Side-chain substitutions in an antibody Fv against a MerR family regulator

The starting design was an antibody Fv, modelled against a largely helical surface of a MerR family transcriptional regulator from Actinomycetes. All structures and outcomes described here were computed, and none rests on a binding measurement.

The target sequence: MRMKEMVQRTGVHERLLRYYEQQGLLAPTRLPSGYREYSDADVEAVRRIRSLLTAGLSTTVIAQVLPCVADDSDRLVPTCPDLVRRLQGERQRMTQEIEALQASRAMLDTVLNAAPSALASEHLQGV

The starting design: VH: QITLKESGPTLVKPTQTLTLTCTVSGFSLTSYTVHWIRQPPGKALEWLGVIFAGGRTYYNAAFMSRLTITKDNSKNQVVLTMNNMDPVDTATYYCARTEKLFAQFHYWGQGTLVTVSS VL: DIQMTQSPSSLSASVGDRVTITCKASQDVRINLAWYQQKPGKAPKLLIYDASYRATGVPDRFSGSGYGTDFTFTISSLQPEDIATYFCQQANKFPLTFGQGTKLEIK

Modelled complex:
């Protein structure tokens, strides 16, 4: 299939499909005309790439993980212990970032709650 | 013990083809990714390319027209071939290994200086 | 390509000093950043991976921090054996790119 059909099938913008190729994550066949020809396997590869990017993996890691991911219907199944360990590490990092943001918000709430009622009302009216 | 060692010519004339061999020990090339990186004298490291555990390659676009990386898993060898060498290609050439699913280099060869001159 | 810019390019400090080196990426690399030590005539040695984790066997005096585009490498108490050049490297996108290095001398 050509680029236009690939965009329709994947819902992924042409610029991102070219980016995935530039990063070595896709290798579509080139026709004698120079146009890209995508397969059904490329559609599934794009879905894997997008899921792994959403999970916080870099393209350099995704390039290594392609053999470690199997399809089970519409879900990705990690088949390598190293991929599971890496995903667990990314999850832990995300948890730490969430906790830091929650602590910052809690501190802000404490400061705002200590504000005199007249000052808090004046601020809202003055805006 | 994990080791990588580069071997090949130390002097190459302009226009000639450079061939360097990285011989590895202590791990299987079927399980780990190997990269080639060079360092021109007094300059930053430059990443050249990678060969993945499954044998797929990916090259820096700046070099891909003249760069080939191959391997022989049974011989524990990764081979860099670089065509049309120029004096600006004078550098120390390294092979390096990552840990699985990293792109940071835990193990480096000692490097080999390749000089390109008449 | 992601350009990596280190500061300073060279540094002279005394034993026991706190040393700080910075690295700026031209694009967001999240935490995908490494720091290396390279001694004259030797290959680079990985010190810090994923911006802040010490590699196996790396002393506690070495640390890293940062996220996104701005990263810091610190030696909390400089030792005589720390004379080297230090490089950052982004691991987020191909091509992998390195900083130009910071040469550290002890005086």

Residues are numbered sequentially along each chain, not by an antibody scheme. In heavy-chain CDR-H2, Phe52, Arg56 and Tyr58 covered the target's Gln22 to Gly24, Ala63 and Gln64. In CDR-H3, heavy-chain Lys100 formed a salt bridge with target Asp82, and the next two residues hydrogen-bonded through their backbone to target Gln64. Light-chain CDR-L3 lay against the target's Tyr19, Gln23, Thr59, Thr60 and Ala63, while light-chain Asp50 paired with target Arg86 and Arg93.

The first variant carried heavy-chain F102S, in CDR-H3, where the phenylalanine's backbone hydrogen-bonded to target Gln64. Predicted binding was about the same, and the start remained the working design. Serine kept that bond, which probably explains why the ring could go. Elsewhere, light-chain Asn32 gained a hydrogen bond to target Arg86, and light-chain Arg30 came near the like charge of target Arg93.

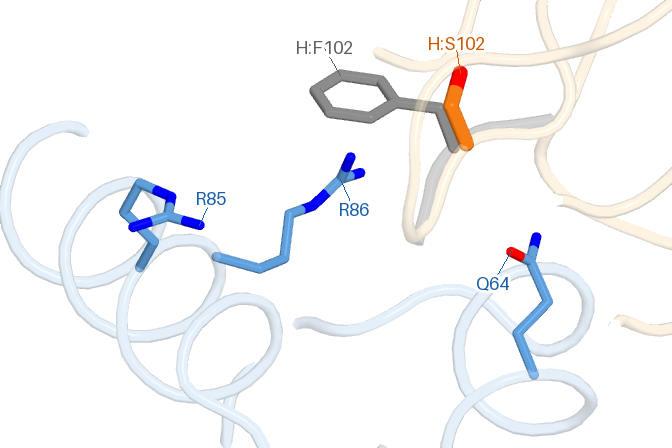
Heavy-chain F102S, with the old side chain in gray, the new one in orange, and target Gln64, Arg85 and Arg86 in blue. In every panel, a dashed line is a polar contact in that particular model; some don't hold up in repeat predictions, and the text doesn't count them.

Light-chain K93E reversed a charge in CDR-L3, where the lysine lay against target Tyr19 and hydrogen-bonded to it. This variant was predicted to bind more tightly and became the working design. Glutamate made the same kinds of contact, so the contacts alone did not explain the gain. A carboxylate is a good acceptor for a tyrosine hydroxyl, and it may simply have been the better partner.

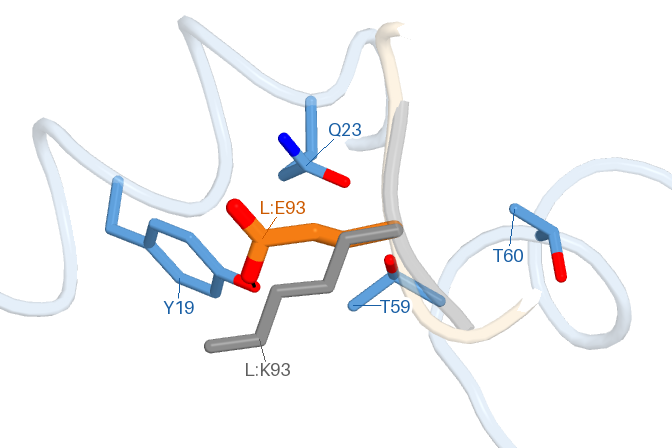
Light-chain K93E beside target Tyr19, Gln23, Thr59 and Thr60.

Light-chain E93I then put a branched hydrocarbon in place of that glutamate, the partner of target Tyr19. It scored below the working design, and glutamate stayed. The variant could not be placed reliably on the target, so its contacts were unknown. One possibility is that the position needs a hydrogen-bonding side chain, which lysine and glutamate have and isoleucine lacks.

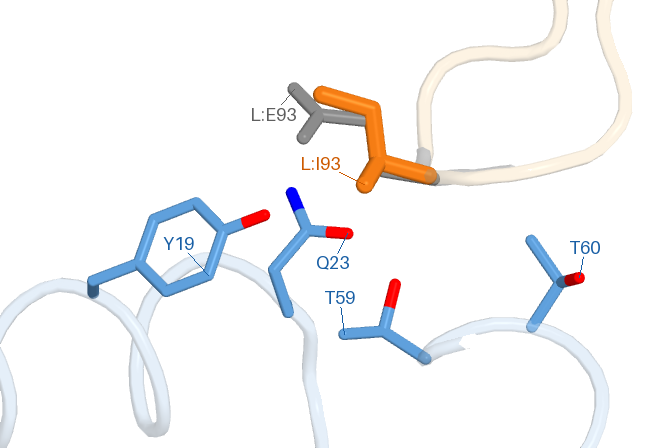
Light-chain E93I with target Tyr19, Gln23, Thr59 and Thr60.

Next door, light-chain N92S shortened an asparagine whose backbone hydrogen-bonded to target Thr59. The substitution was expected neither to help nor to hurt, and it was not kept. Serine preserved the bonding, as one might expect when the main chain does the work.

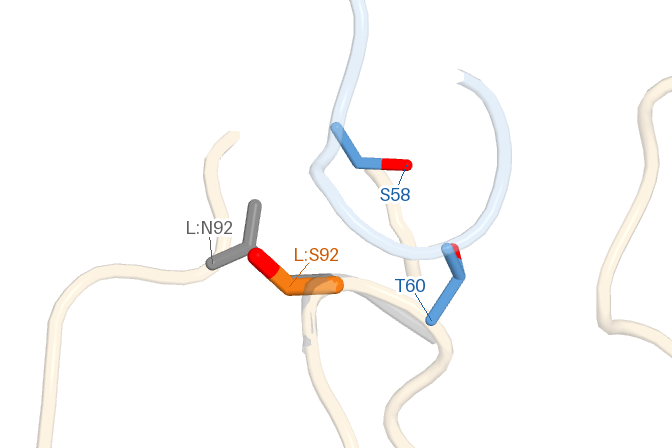
Light-chain N92S near target Ser58 and Thr60.

In CDR-H2, heavy-chain Y58S removed a ring that rested on target Gln22, Gln23 and Gly24, with a hydrogen bond to the Gln22 backbone. The variant scored about level with the working design, which stayed as it was. Serine kept a bond to that backbone but lost the packing. Meanwhile, heavy-chain Leu101 gained a backbone hydrogen bond to target Arg86 and lost contact with target Leu83. Either the ring contributed little or these changes offset one another.

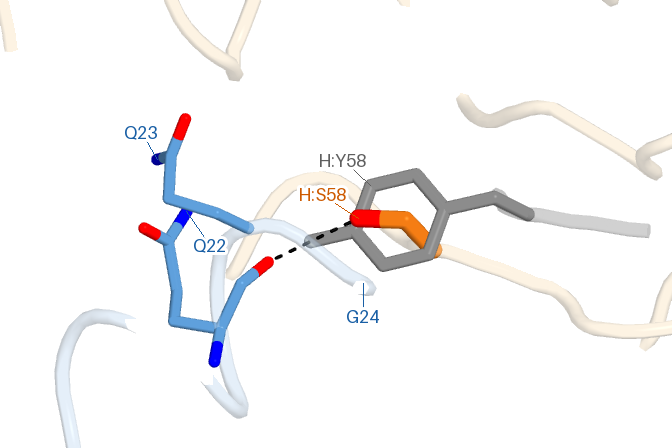
Heavy-chain Y58S with target Gln22, Gln23 and Gly24.

Heavy-chain R56Y, in the same loop, replaced an arginine that in the working design hydrogen-bonded to the backbone of target Ala63. The modelled interface deteriorated, and arginine was retained. Tyrosine bonded to the backbone of target Gly24 instead, apparently a poor exchange for a flexible, charged donor that could reach Ala63.

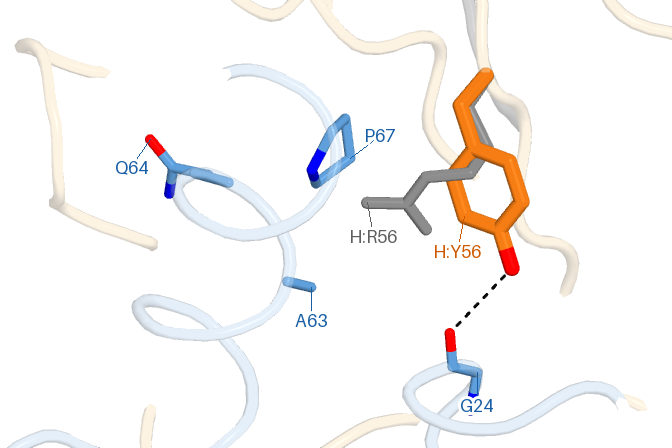
Heavy-chain R56Y among target Gly24, Ala63, Gln64 and Pro67.

Heavy-chain R56F exchanged the same arginine, with its bond to target Ala63, for a ring without a hydroxyl. This variant was expected to be a weaker binder and was set aside. Phenylalanine only grazed target Gly24. Both aromatic residues had lost the Ala63 bond, which suggested that donating to the target's backbone there mattered more than bulk.

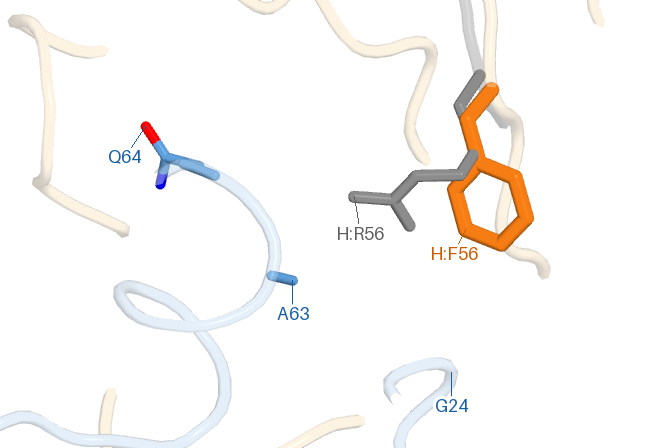
Heavy-chain R56F with target Gly24, Ala63 and Gln64.

Heavy-chain Y58L put an aliphatic side chain where tyrosine covered target Gln22 to Gly24 and bonded to the Gln22 backbone. The modelled interface improved, and the substitution joined light-chain Glu93 in the working design. Leucine lay against target Gln23 and Gly24 with no hydrogen bond. Serine had kept the bond without the packing and gained nothing, so a compact nonpolar group may fit this patch better than either a small polar group or a large ring.

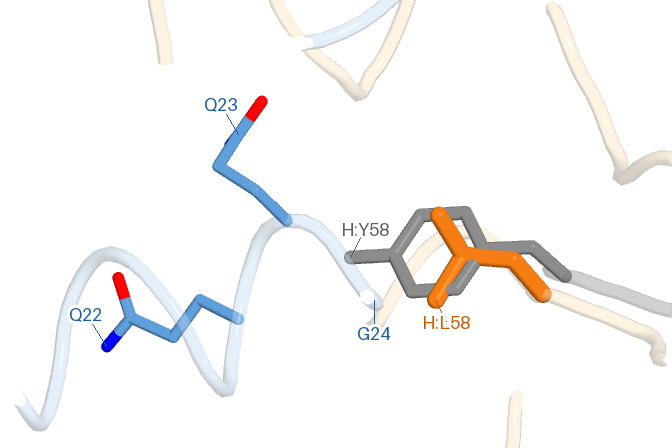
Heavy-chain Y58L beside target Gln22, Gln23 and Gly24.

In CDR-L2, light-chain D50F replaced an aspartate that at this stage formed a salt bridge with target Arg86. The variant was predicted to bind more weakly, so aspartate stayed. Phenylalanine leaned on that arginine, and heavy-chain Leu101 gained a backbone hydrogen bond to it. These contacts seemingly did not make up for removing a negative charge beside a positive part of the target.

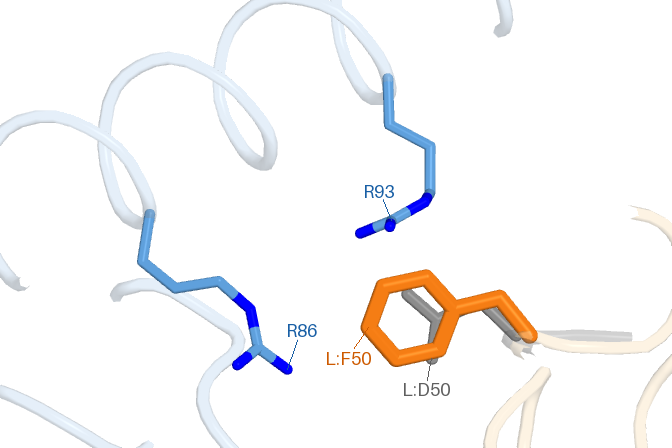
Light-chain D50F with target Arg86 and Arg93.

Light-chain R30K changed a CDR-L1 arginine that hydrogen-bonded to the backbone of target Gly56, formed a salt bridge with target Glu90 and sat near target Arg93. Predicted binding hardly moved, and the working design was unchanged. Lysine merely brushed target Gly56 and Leu57. The loss of attractive contacts may have been balanced by relief from repulsion with Arg93.

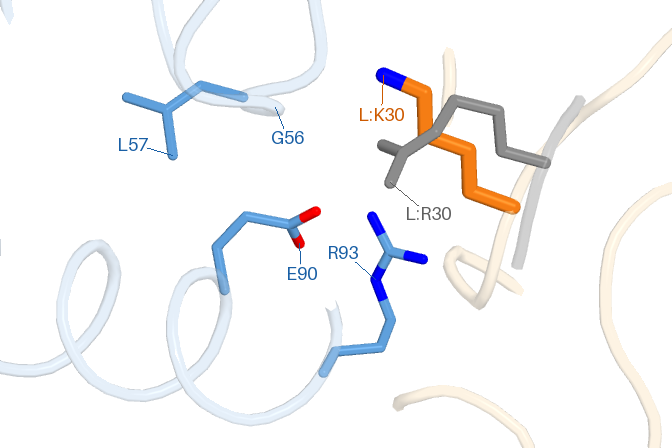
Light-chain R30K among target Gly56, Leu57, Glu90 and Arg93.

Light-chain I31V trimmed the neighbouring isoleucine, which rested against target Arg93. It scored alongside the working design and was not adopted. Valine still reached the arginine, so the extra carbon appeared to add little.

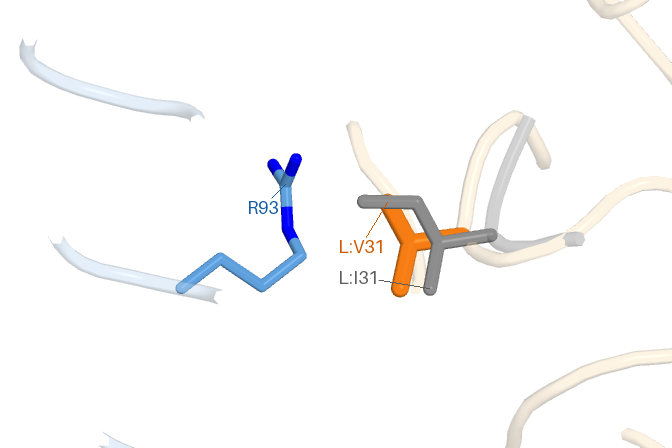
Light-chain I31V beside target Arg93.

Light-chain N92S came up again, now with heavy-chain Leu58 in place and the asparagine's backbone still bonded to target Thr59. Once more the computed binding was essentially unchanged, and asparagine stayed. Serine held the same backbone bonds, consistent with a minor role for this side chain in either background.

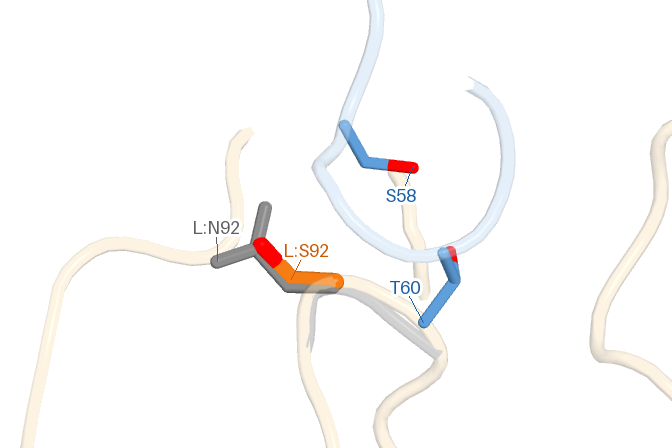
Light-chain N92S with target Ser58 and Thr60.

Further along CDR-L3, light-chain F94N replaced a phenylalanine that packed against target Gln23 and Thr60 and bonded through its backbone to Gln23. The substitution was expected to hurt and was dropped. Asparagine kept the backbone bond but lost the packing. The ring's broad surface was probably what mattered, and a small amide could not supply it.

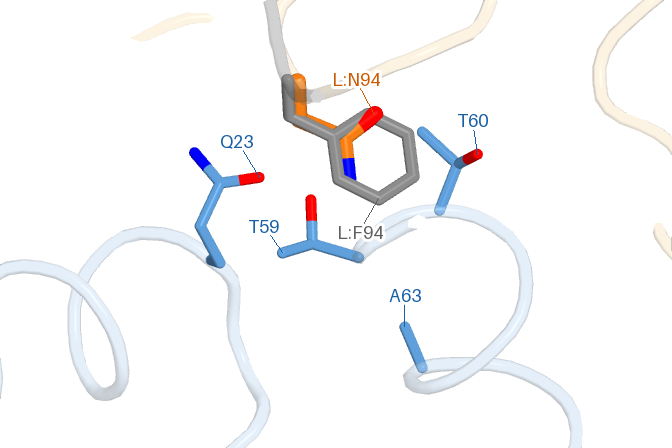
Light-chain F94N with target Gln23, Thr59, Thr60 and Ala63.

Light-chain N92Y placed a large ring at the position whose backbone held target Thr59. The modelled interface was about as good as before, so the working design stood. Tyrosine retained those bonds, lay against target Ser58 and added a backbone bond to target Thr60. Why these extra contacts brought no clear benefit was not evident.

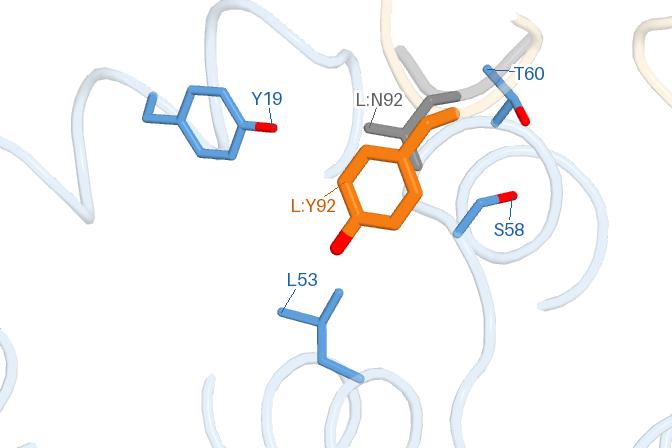
Light-chain N92Y among target Tyr19, Leu53, Ser58 and Thr60.

Heavy-chain L101F enlarged a CDR-H3 leucine that sat among target Gln64, Val65, Asp82, Leu83 and Arg86, with its backbone bonded to Gln64. This variant was expected to be a stronger binder and became the working design. Phenylalanine kept those contacts, reached target Cys68 and added a backbone hydrogen bond to target Arg86. The ring likely filled the space between the helices more completely. The gain came even though light-chain Asp50 lost its salt bridge to Arg86, so that particular pairing appeared dispensable here.

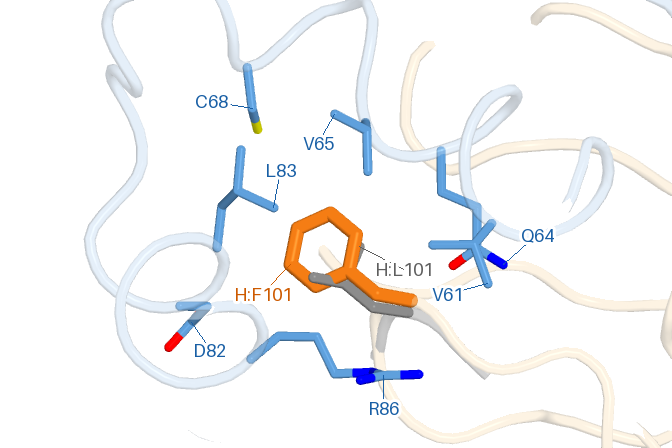
Heavy-chain L101F among target Val61, Gln64, Val65, Cys68, Asp82, Leu83 and Arg86.

Light-chain N92Q lengthened the asparagine, which still had a backbone hydrogen bond to target Thr59. The variant was predicted to bind about as tightly as the working design and was not carried forward. Glutamine touched target Ser58 and added a bond between its backbone and that of Thr59, while light-chain Asp50 gained a salt bridge to target Arg93. As with serine and tyrosine, the identity of the side chain seemed to matter little.

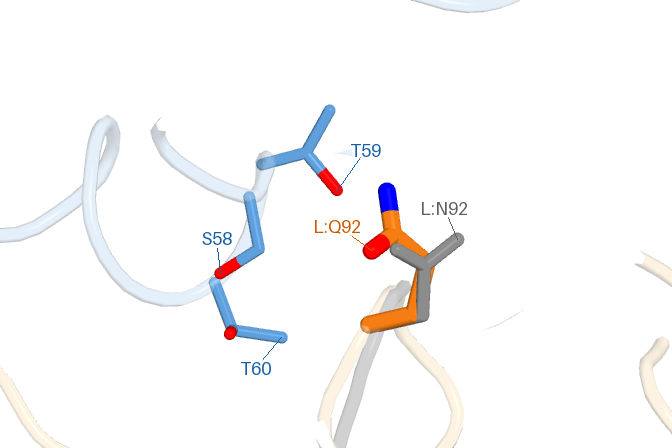
Light-chain N92Q near target Ser58, Thr59 and Thr60.

The best design overall combined light-chain K93E with heavy-chain Y58L and L101F. It was predicted to bind far more tightly than the start, although its interface was modelled with only moderate confidence.

Its sequence: VH: QITLKESGPTLVKPTQTLTLTCTVSGFSLTSYTVHWIRQPPGKALEWLGVIFAGGRTLYNAAFMSRLTITKDNSKNQVVLTMNNMDPVDTATYYCARTEKFFAQFHYWGQGTLVTVSS VL: DIQMTQSPSSLSASVGDRVTITCKASQDVRINLAWYQQKPGKAPKLLIYDASYRATGVPDRFSGSGYGTDFTFTISSLQPEDIATYFCQQANEFPLTFGQGTKLEIK

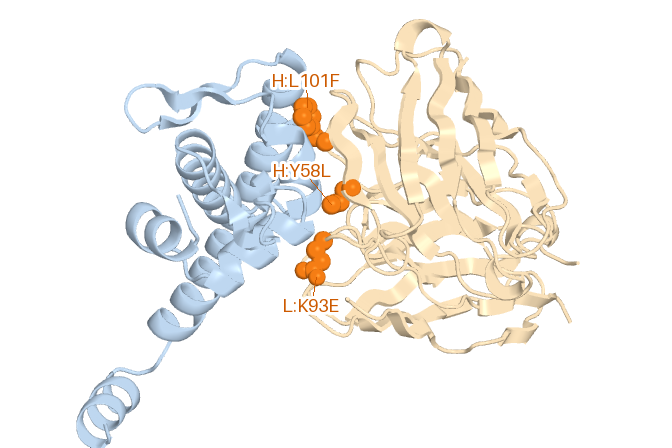
The whole final complex, with the target in pale blue, the binder in pale orange, and the side chains from light-chain K93E and heavy-chain Y58L and L101F as orange spheres.

So what did this target want from a binder? The predictions favored nonpolar side chains matched to their sites: phenylalanine at heavy-chain 101 among target Val65, Cys68 and Leu83, leucine at heavy-chain 58 over target Gln23 and Gly24, and phenylalanine at light-chain 94 against target Gln23 and Thr60. Around these they favored particular polar partners: glutamate at light-chain 93 for target Tyr19, arginine at heavy-chain 56 for the backbone of target Ala63, and aspartate over phenylalanine at light-chain 50, near the target's arginines. Heavy-chain Phe52 and Lys100 made the same contacts in the starting and final designs but were never varied.

Light-chain 92 and heavy-chain 102, which bonded through their backbones, tolerated the substitutions tried, and light-chain 30 and 31 accepted conservative ones. The changes to avoid, according to the predictions, were aromatic rings at heavy-chain 56 or light-chain 50, a purely hydrophobic side chain at light-chain 93, and a small polar residue in place of the ring at light-chain 94.